The target is acyl-coenzyme A thioesterase THEM4 from Actinomycetes.

Target sequence: MSTGTPIEVPWRVLPDYRCFGCSPSNEHGLRLSFTHSGDGIECVLRVDRTFESYPGVVHGGIATTVCDEIMGNLLVLKVGTSVFTTTLRTRYLSPLAVGVEYRCVATADDVDAPPYRAYAEITDPDGATCVTAVGTYQPATAAQARERMDLTDTEADLIESALADLRRGQ

Starting minibinder sequence: SRALNKLSDKESEEAVRAFSRELAGDGNEDAFYDLLSAFQHVKRFGKVNRELLRKLGFSEDQIAAFEAFIEELRSR

Modelled complex:
Amino acid sequence: MSTGTPIEVPWRVLPDYRCFGCSPSNEHGLRLSFTHSGDGIECVLRVDRTFESYPGVVHGGIATTVCDEIMGNLLVLKVGTSVFTTTLRTRYLSPLAVGVEYRCVATADDVDAPPYRAYAEITDPDGATCVTAVGTYQPATAAQARERMDLTDTEADLIESALADLRRGQ
Amino acid sequence: SRALNKLSDKESEEAVRAFSRELAGDGNEDAFYDLLSAFQHVKRFGKVNRELLRKLGFSEDQIAAFEAFIEELRSR
């Protein structure tokens, strides 16, 4: 089991960050934690019955949410801007079982120019692929982010500073 | 795979699209994206995942063609 250092996503600077996908503080969310994996990132996925569709079966929309979240965060880390999903294509090849540990990985094409393309794959403990996804994403400028997000001026300044730090560390 | 990493992402996408066109015809975006996902798997794990391709609905002949395609790219 990979135990790399958890990546600090820039959204952690917001005092009330409650992303359904990756906020550790959202008790109703997935609380995904990412680590580096090659030129991409990965996370472990194990969910309880809160996220089921049929008894013992993880809802297909949750699988899609996991893929979207990891792909979007990978692109934020690579580009140093917020991104918004424009397309998302998911193939559900095998159902995910409640209580089973899965691995989700994301990689991306070069981020020379938008739209950005990323890829995700969820594998079971035997390494068999259960879900694949391909997504496209558009970056948002600071002005666009302020227009689209419910942020105070202070919060907007905090997140833009964190994103700028990502760009400088590149 | 190290050989596949010599191609830019644009070159890889162009190669996969051309292969998809030959395998499944022009304008079959489902086949293109499925083959692109299978290609990303090869880049990450170093080998073709035949089971993934079967689950995606490709025939054994199509899977063999994909393996030959990967081998050809590696030979560049």
């Amino acid at each position: 089991m990979s135990t790399g250092t958890p990546i600090e996503v820039p959204w952690r600077v917001l005092p009330d960050y409650r992303c359904f996908g990756c906020s550790p503080s959202n008790e109703h969310g997935l609380r995904l934690s990412f680590t580096h994996s090659g030129d991409g990132i990965e996370c472990v996925l194990r969910v309880d019955r809160t996220f089921e569709s049929y008894p013992g079966v993880v809802h297909g929309g949750i699988a899609t949410t996991v893929c979207d979240e990891i792909m979007g965060n990978l692109l934020v880390l690579k580009v140093g801007t917020s991104v918004f999903t424009t397309t998302l294509r998911t193939r559900y090849l095998s159902p995910l079982a409640v209580g089973v540990e899965y691995r989700c990985v994301a990689t991306a094409d070069d981020v020379d120019a938008p739209p950005y393309r990323a890829y995700a794959e969820i594998t079971d403990p035997d390494g068999a692929t259960c879900v694949t996804a391909v997504g496209t994403y558009q970056p948002a400028t600071a002005a666009q982010a302020r227009e689209r997000m419910d942020l105070t001026d202070t919060e907007a300044d905090l997140i833009e500073s964190a994103l700028a730090d990502l760009r400088r560390g590149q | 795979s190290r050989a596949l990493n010599k191609l830019s992402d644009k070159e890889s996408e162009e190669a996969v699209r051309a292969f998809s066109r030959e395998l499944a015809g022009d304008g079959n975006e489902d086949a293109f994206y499925d083959l692109l996902s299978a290609f990303q798997h090869v880049k990450r794990f170093g080998k073709v995942n035949r089971e993934l391709l079967r689950k995606l609905g490709f025939s054994e002949d199509q899977i063999a063609a994909f393996e030959a395609f990967i081998e050809e790219l590696r030979s560049r």

All structures and outcomes described here are computed predictions, not laboratory measurements.

## Trial 1

With Asp9→Gln/Phe32→Tyr/Tyr33→Asp, the binder ranks worse than the starting design. In helix 2, position 9 trades its contacts with target Asp109 and Asp110 for a hydrogen bond to the Ala108 backbone. In helix 3, position 32 stays peripheral, and Asp33 forms salt bridges with target Arg89 and Arg117 in place of tyrosine's packing on Arg89. The new charge pairs are not enough to make the combination pay.

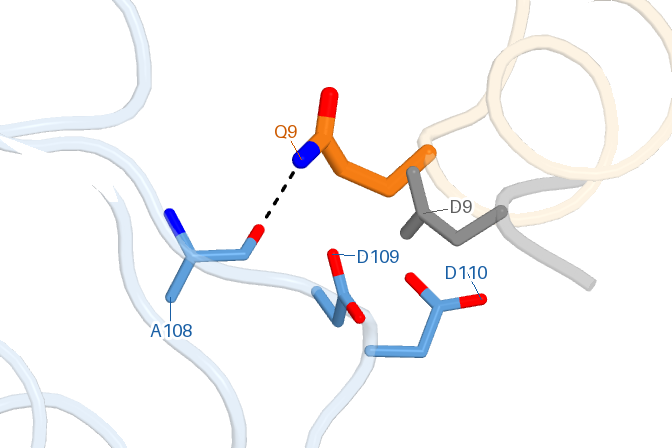
Asp9→Gln beside target Ala108, Asp109 and Asp110, with the old side chain gray, the new one orange and target residues blue. The close-ups each come from a single predicted structure, whose polar contacts are dashed; the text counts only contacts that most of the models share.

## Trial 2

Glu13→Leu/Leu52→Trp/Lys55→Tyr comes out far behind in the prediction, with no reliable binding pose. The mutations remove a salt bridge from helix 2 to target Arg117 and place two large rings in helix 4, where Leu52 lay against target Thr129 and Lys55 hydrogen-bonded to Ser94 and the Thr129 backbone. Lost polar contacts and crowding are both possible causes.

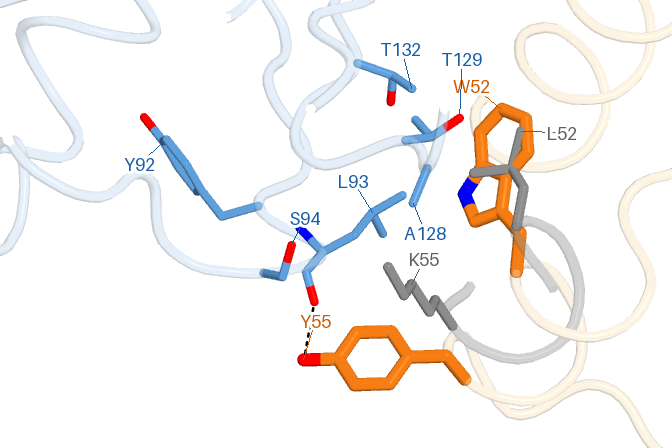
Lys55→Tyr and Leu52→Trp near target Leu93, Ser94 and Thr129.

## Trial 3

The predicted effect of Leu52→Glu alone is negative. Glutamate still rests on target Thr129 and also reaches Leu93, while binder Asn49 gains a hydrogen bond to Thr129. However, binder Lys55 loses its bond to that residue's backbone, and Ser37 leaves target Thr132. A charge beside the nonpolar Leu93 may be unwelcome.

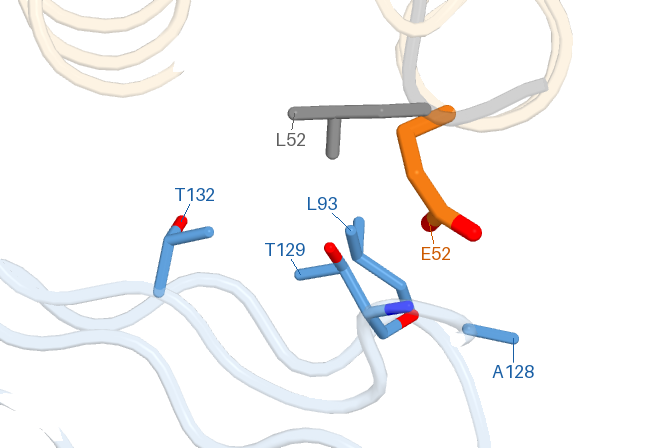
Leu52→Glu with target Leu93, Thr129 and Thr132.

## Trial 4

Tyr33→Val/Leu36→Arg/Lys55→Leu ranks far worse, and the binder can no longer be placed with confidence. Leu36, in helix 3, packed against target Arg117 and Tyr119, so arginine here could meet a like charge. Valine also shortens position 33, and leucine cannot make the side-chain hydrogen bonds of Lys55. Any of these could contribute.

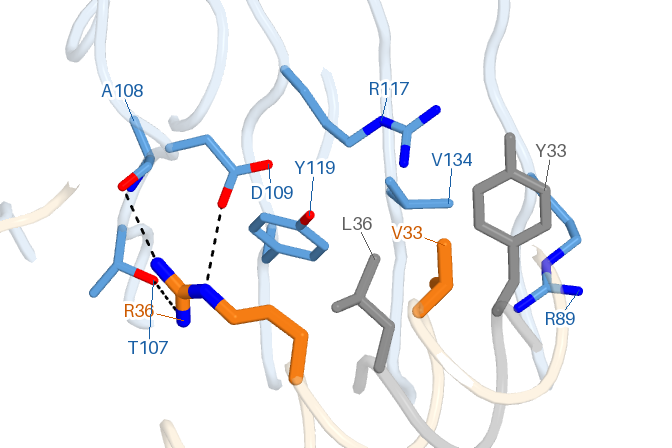
Leu36→Arg and Tyr33→Val near target Arg89, Arg117, Tyr119 and Val134.

## Trial 5

Ser12→Thr/Tyr33→Gln/Phe45→Ile improves predicted binding and replaces the starting design as the best design so far. Thr12, in helix 2, just reaches target Asp109, Gln33 keeps the packing on target Arg89, and Ile45 gives up a glancing contact with target Glu121. Elsewhere, binder Asp30 settles against Arg89 and Gln40 gains a hydrogen bond to Asp109. The benefit may lie in these adjustments, and no single mutation can be credited.

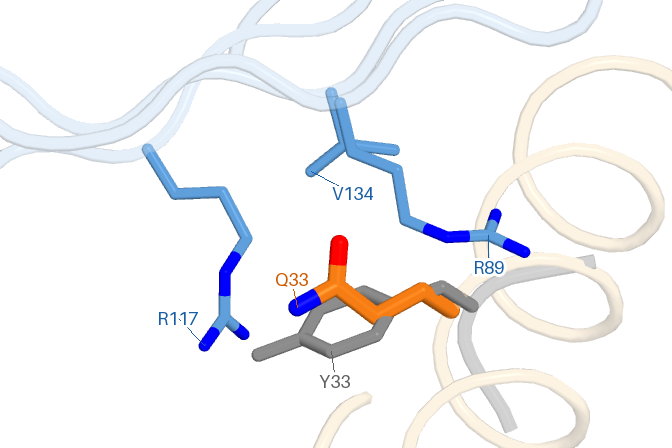
Tyr33→Gln with target Arg89, Arg117 and Val134.

## Trial 6

Predicted binding is sharply reduced by Lys43→Phe/Lys55→Met, which leaves the pose uncertain. Lys43, in helix 3, formed a salt bridge with target Asp109, and Lys55 combined packing on target Leu93 with hydrogen bonds. Both replacements offer nonpolar surface but lack the amino group, which suggests that at least one of these charged tips matters.

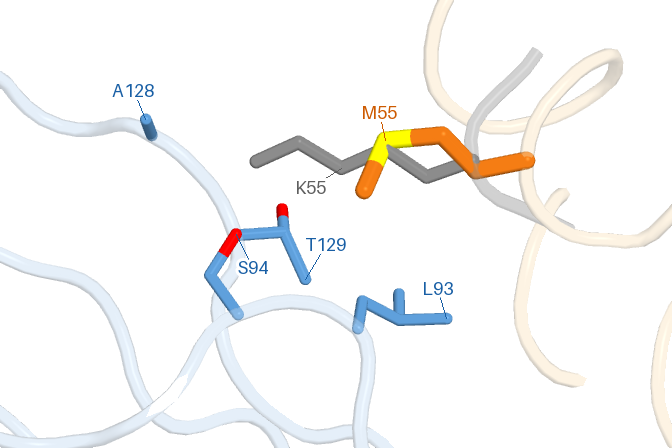
Lys55→Met near target Leu93, Ser94 and Thr129.

## Trial 7

Glu13→Val/Leu56→Trp has a strongly negative predicted effect, and no dependable pose emerges. Valine cannot keep the salt bridge to target Arg117. In helix 4, tryptophan may be too large for the space that Leu56 filled against target Arg91 and Leu93.

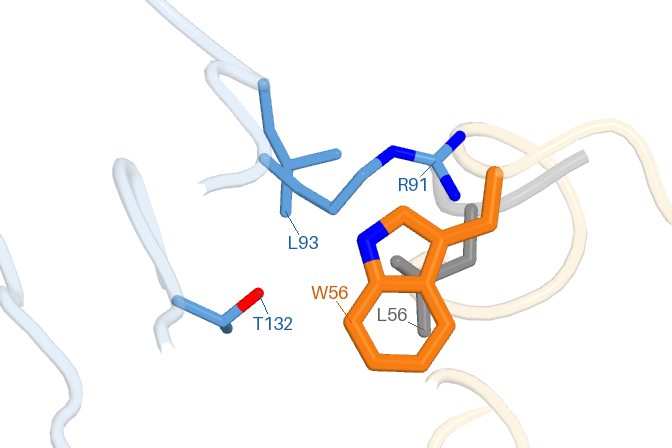
Leu56→Trp near target Arg91, Leu93 and Thr132.

## Trial 8

Leu36→Phe comes out behind in the prediction. The ring keeps contact with target Arg117 but packs on Val134 instead of Tyr119, which binder Ser37 now touches. Binder Arg17 also ends up near the like-charged Arg117. Leucine's shape appears to suit this part of the target's sheet better than a bulkier, flat ring.

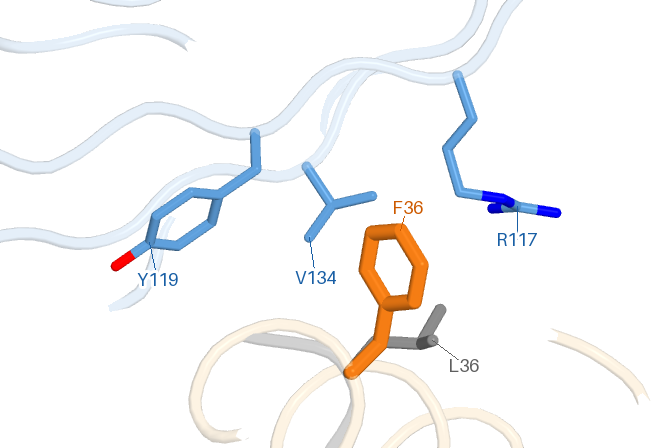
Leu36→Phe with target Arg117, Tyr119 and Val134.

## Trial 9

Asp30→Lys ranks far worse, with no trustworthy model of the complex. Asp30, in helix 3, both packed on target Arg89 and formed a salt bridge with it. Reversing the charge probably turns attraction into repulsion, on a strand that also carries Arg91.

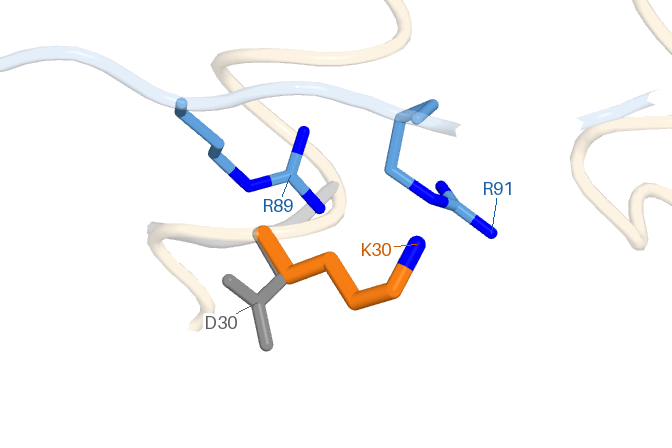
Asp30→Lys, laid onto the earlier design's pose, beside target Arg89 and Arg91.

## Trial 10

Asp9→Arg comes out ahead in the prediction and is carried forward. Aspartate sat close to two like charges, Asp109 and Asp110, in a target loop. Arginine forms a salt bridge with Asp109, keeps the main-chain hydrogen bond to Asp110 and adds a bond to the backbone of target Pro115. Relief of repulsion probably helps, although Arg9 lies near target Arg117 and binder Lys43 loses its own bridge to Asp109.

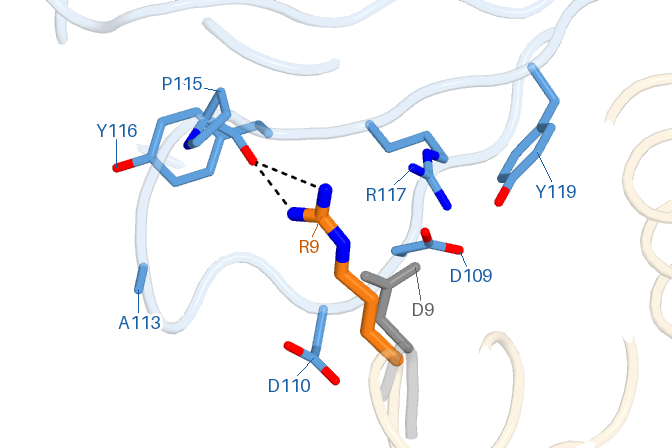
Asp9→Arg with target Asp109, Asp110, Pro115 and Arg117.

## Trial 11

Arg9→Gln/Arg21→Asp ranks better and becomes the best design so far. Gln9 packs on target Val111, Tyr116 and Arg117 and hydrogen-bonds to the backbones of Pro115 and Arg117. Binder Thr12 now packs on Asp109, and Lys43 regains its salt bridge there. A neutral amide plausibly suits a site flanked by both charges. Position 21, also in helix 2, has no lasting target contact before or after, but its contribution cannot be separated. Gln9 made none of these contacts in trial 1, so its fit seems to depend on the surrounding sequence.

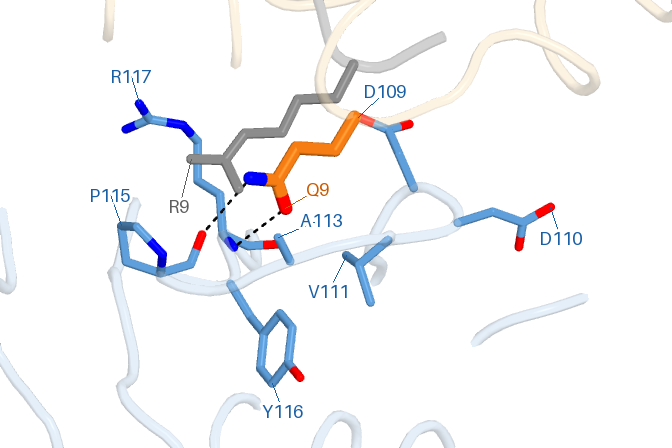
Arg9→Gln with target Asp110, Val111, Pro115, Tyr116 and Arg117.

## Trial 12

Ser8→Asn/Gln9→Asp/Thr12→Tyr falls far behind in the prediction. Position 8, in the loop before helix 2, remains marginal. Asp9 abandons glutamine's contacts with target Val111 and Pro115 through Arg117, and again faces the acidic Asp109 and Asp110. Tyr12 loses threonine's hydrogen bond and packing on Asp109, and binder Gln40 and Lys43 lose their bonds to it as well. Disruption around this loop is the likely cause.

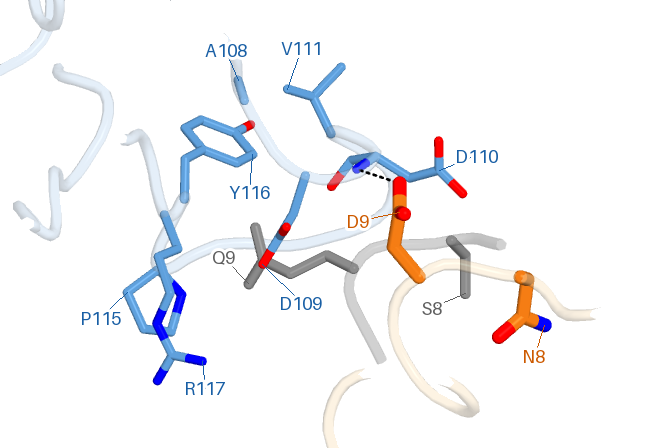
Gln9→Asp and Ser8→Asn near target Asp109, Asp110, Val111 and Arg117.

## Trial 13

For Ser8→Phe/Asp34→Glu/Arg44→Met, predicted binding is greatly reduced and the binder's position is unresolved. Ser8 only grazed the target, but the other two residues were anchors in helix 3. Asp34 formed salt bridges with target Arg89 and Arg91, and the longer glutamate may misplace that charge. Arg44 packed on target Val105 and paired with Glu121, a pairing that methionine cannot make.

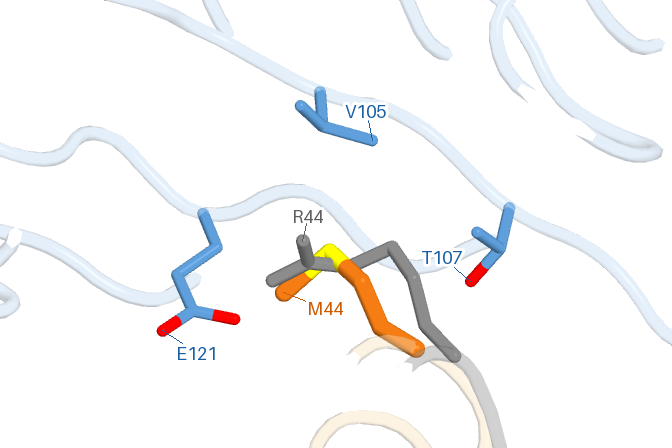
Arg44→Met, laid onto the earlier design's pose, near target Val105, Thr107 and Glu121.

## Trial 14

Phe32→Tyr/Arg44→Met also ranks far worse and yields no convincing pose. Phe32 only brushed target Arg117, so loss of the salt bridge from position 44 to target Glu121 is the more obvious suspect. An effect of the added tyrosine hydroxyl cannot be excluded.

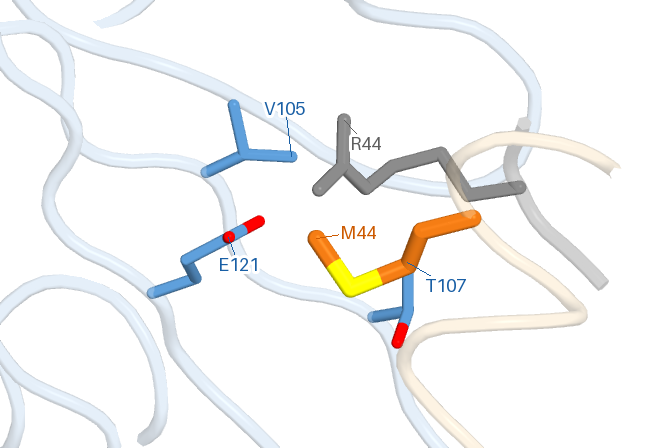
Arg44→Met with target Val105, Thr107 and Glu121.

## Trial 15

The predicted effect of Phe32→Lys is negative. Lysine makes no persistent target contact, yet binder Gln9 loses its packing on target Val111 and its hydrogen bonds to the Asp110 and Pro115 backbones. Phenylalanine's slight touch on Arg117 does not explain this. The ring may instead help hold the binder's helices in position.

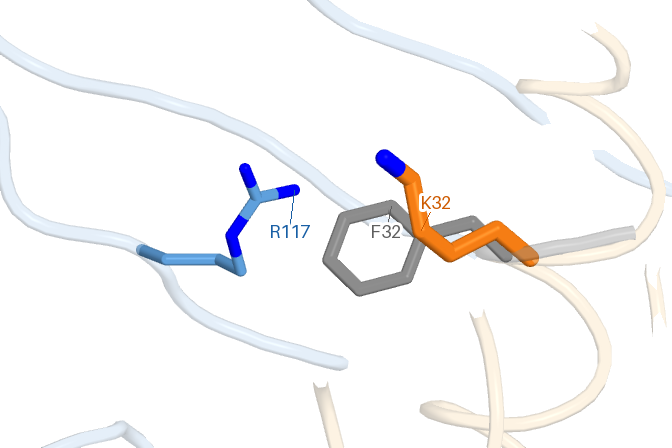
Phe32→Lys near target Arg117.

## Trial 16

On its own, Arg44→Thr reduces predicted binding. The short side chain only skims target Thr107, giving up both the packing on Val105 and the salt bridge with Glu121. Together with the methionine variants, this suggests that the position benefits from both length and positive charge.

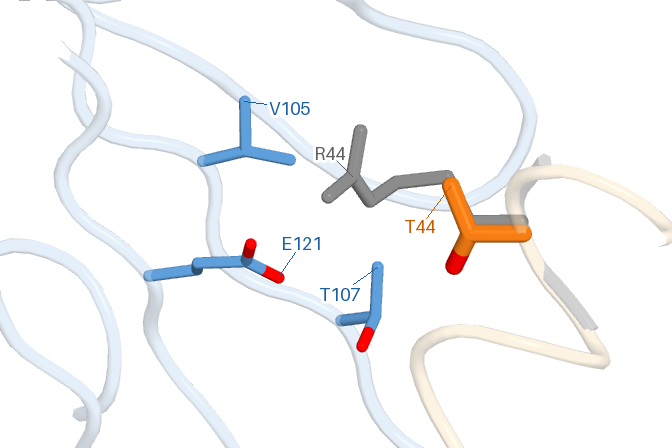
Arg44→Thr with target Val105, Thr107 and Glu121.

## Trial 17

Gln33→Ile/His41→Lys ranks far worse, and the model finds no assured pose. In the best design so far, Gln33 lies against target Arg89 and Val134, and His41, further along helix 3, hydrogen-bonds to target Glu121. Branched isoleucine may fit poorly, or lysine may miss histidine's geometry despite its complementary charge.

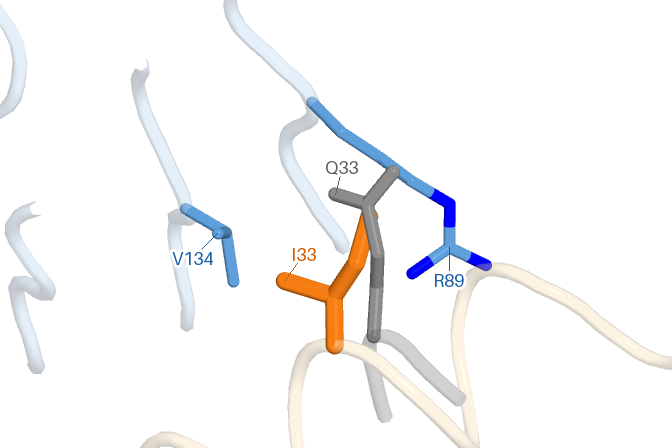
Gln33→Ile, laid onto the earlier design's pose, near target Arg89 and Val134.

## The final design

The best design overall comes from trial 11 and carries Asp9→Gln/Ser12→Thr/Arg21→Asp/Tyr33→Gln/Phe45→Ile. It ranks far better than the starting design, and its interface is predicted with confidence.

Final sequence: SRALNKLSQKETEEAVRAFSDELAGDGNEDAFQDLLSAFQHVKRIGKVNRELLRKLGFSEDQIAAFEAFIEELRSR

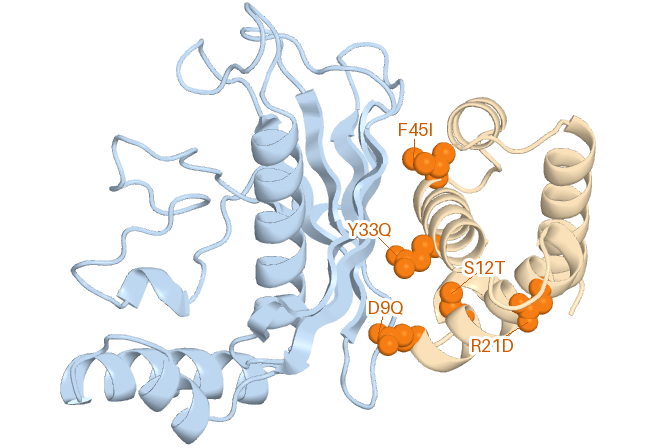
The final complex, with the target pale blue, the binder pale orange and side chains that differ from the start as orange spheres.

## What this target wants

The predictions favor a helix 3 that matches the charges on the target's sheet. Binder Asp30 and Asp34 face target Arg89, with Asp34 also reaching Arg91, while His41 and Arg44 meet Glu121. Between them, Gln33 and a compact, nonpolar Leu36 supply packing. Single mutations support keeping Asp30, Leu36 and Arg44, whereas the evidence for the others comes from combinations.

At the target's acidic loop, the predictions favor a hydrogen-bonding side chain without negative charge at binder position 9, with glutamine in the best design. Binder Thr12, Gln40 and Lys43 surround target Asp109, and Glu13 pairs with Arg117. In helix 4, Leu52, Lys55 and Leu56 cover the patch around target Leu93 and Thr129, with the lysine adding a hydrogen bond to the target's backbone.

The predictions disfavor placing like charges together, replacing salt-bridging residues with nonpolar ones, and exchanging the interface leucines for large rings or charged side chains. They also favor keeping Phe32, although it hardly meets the target.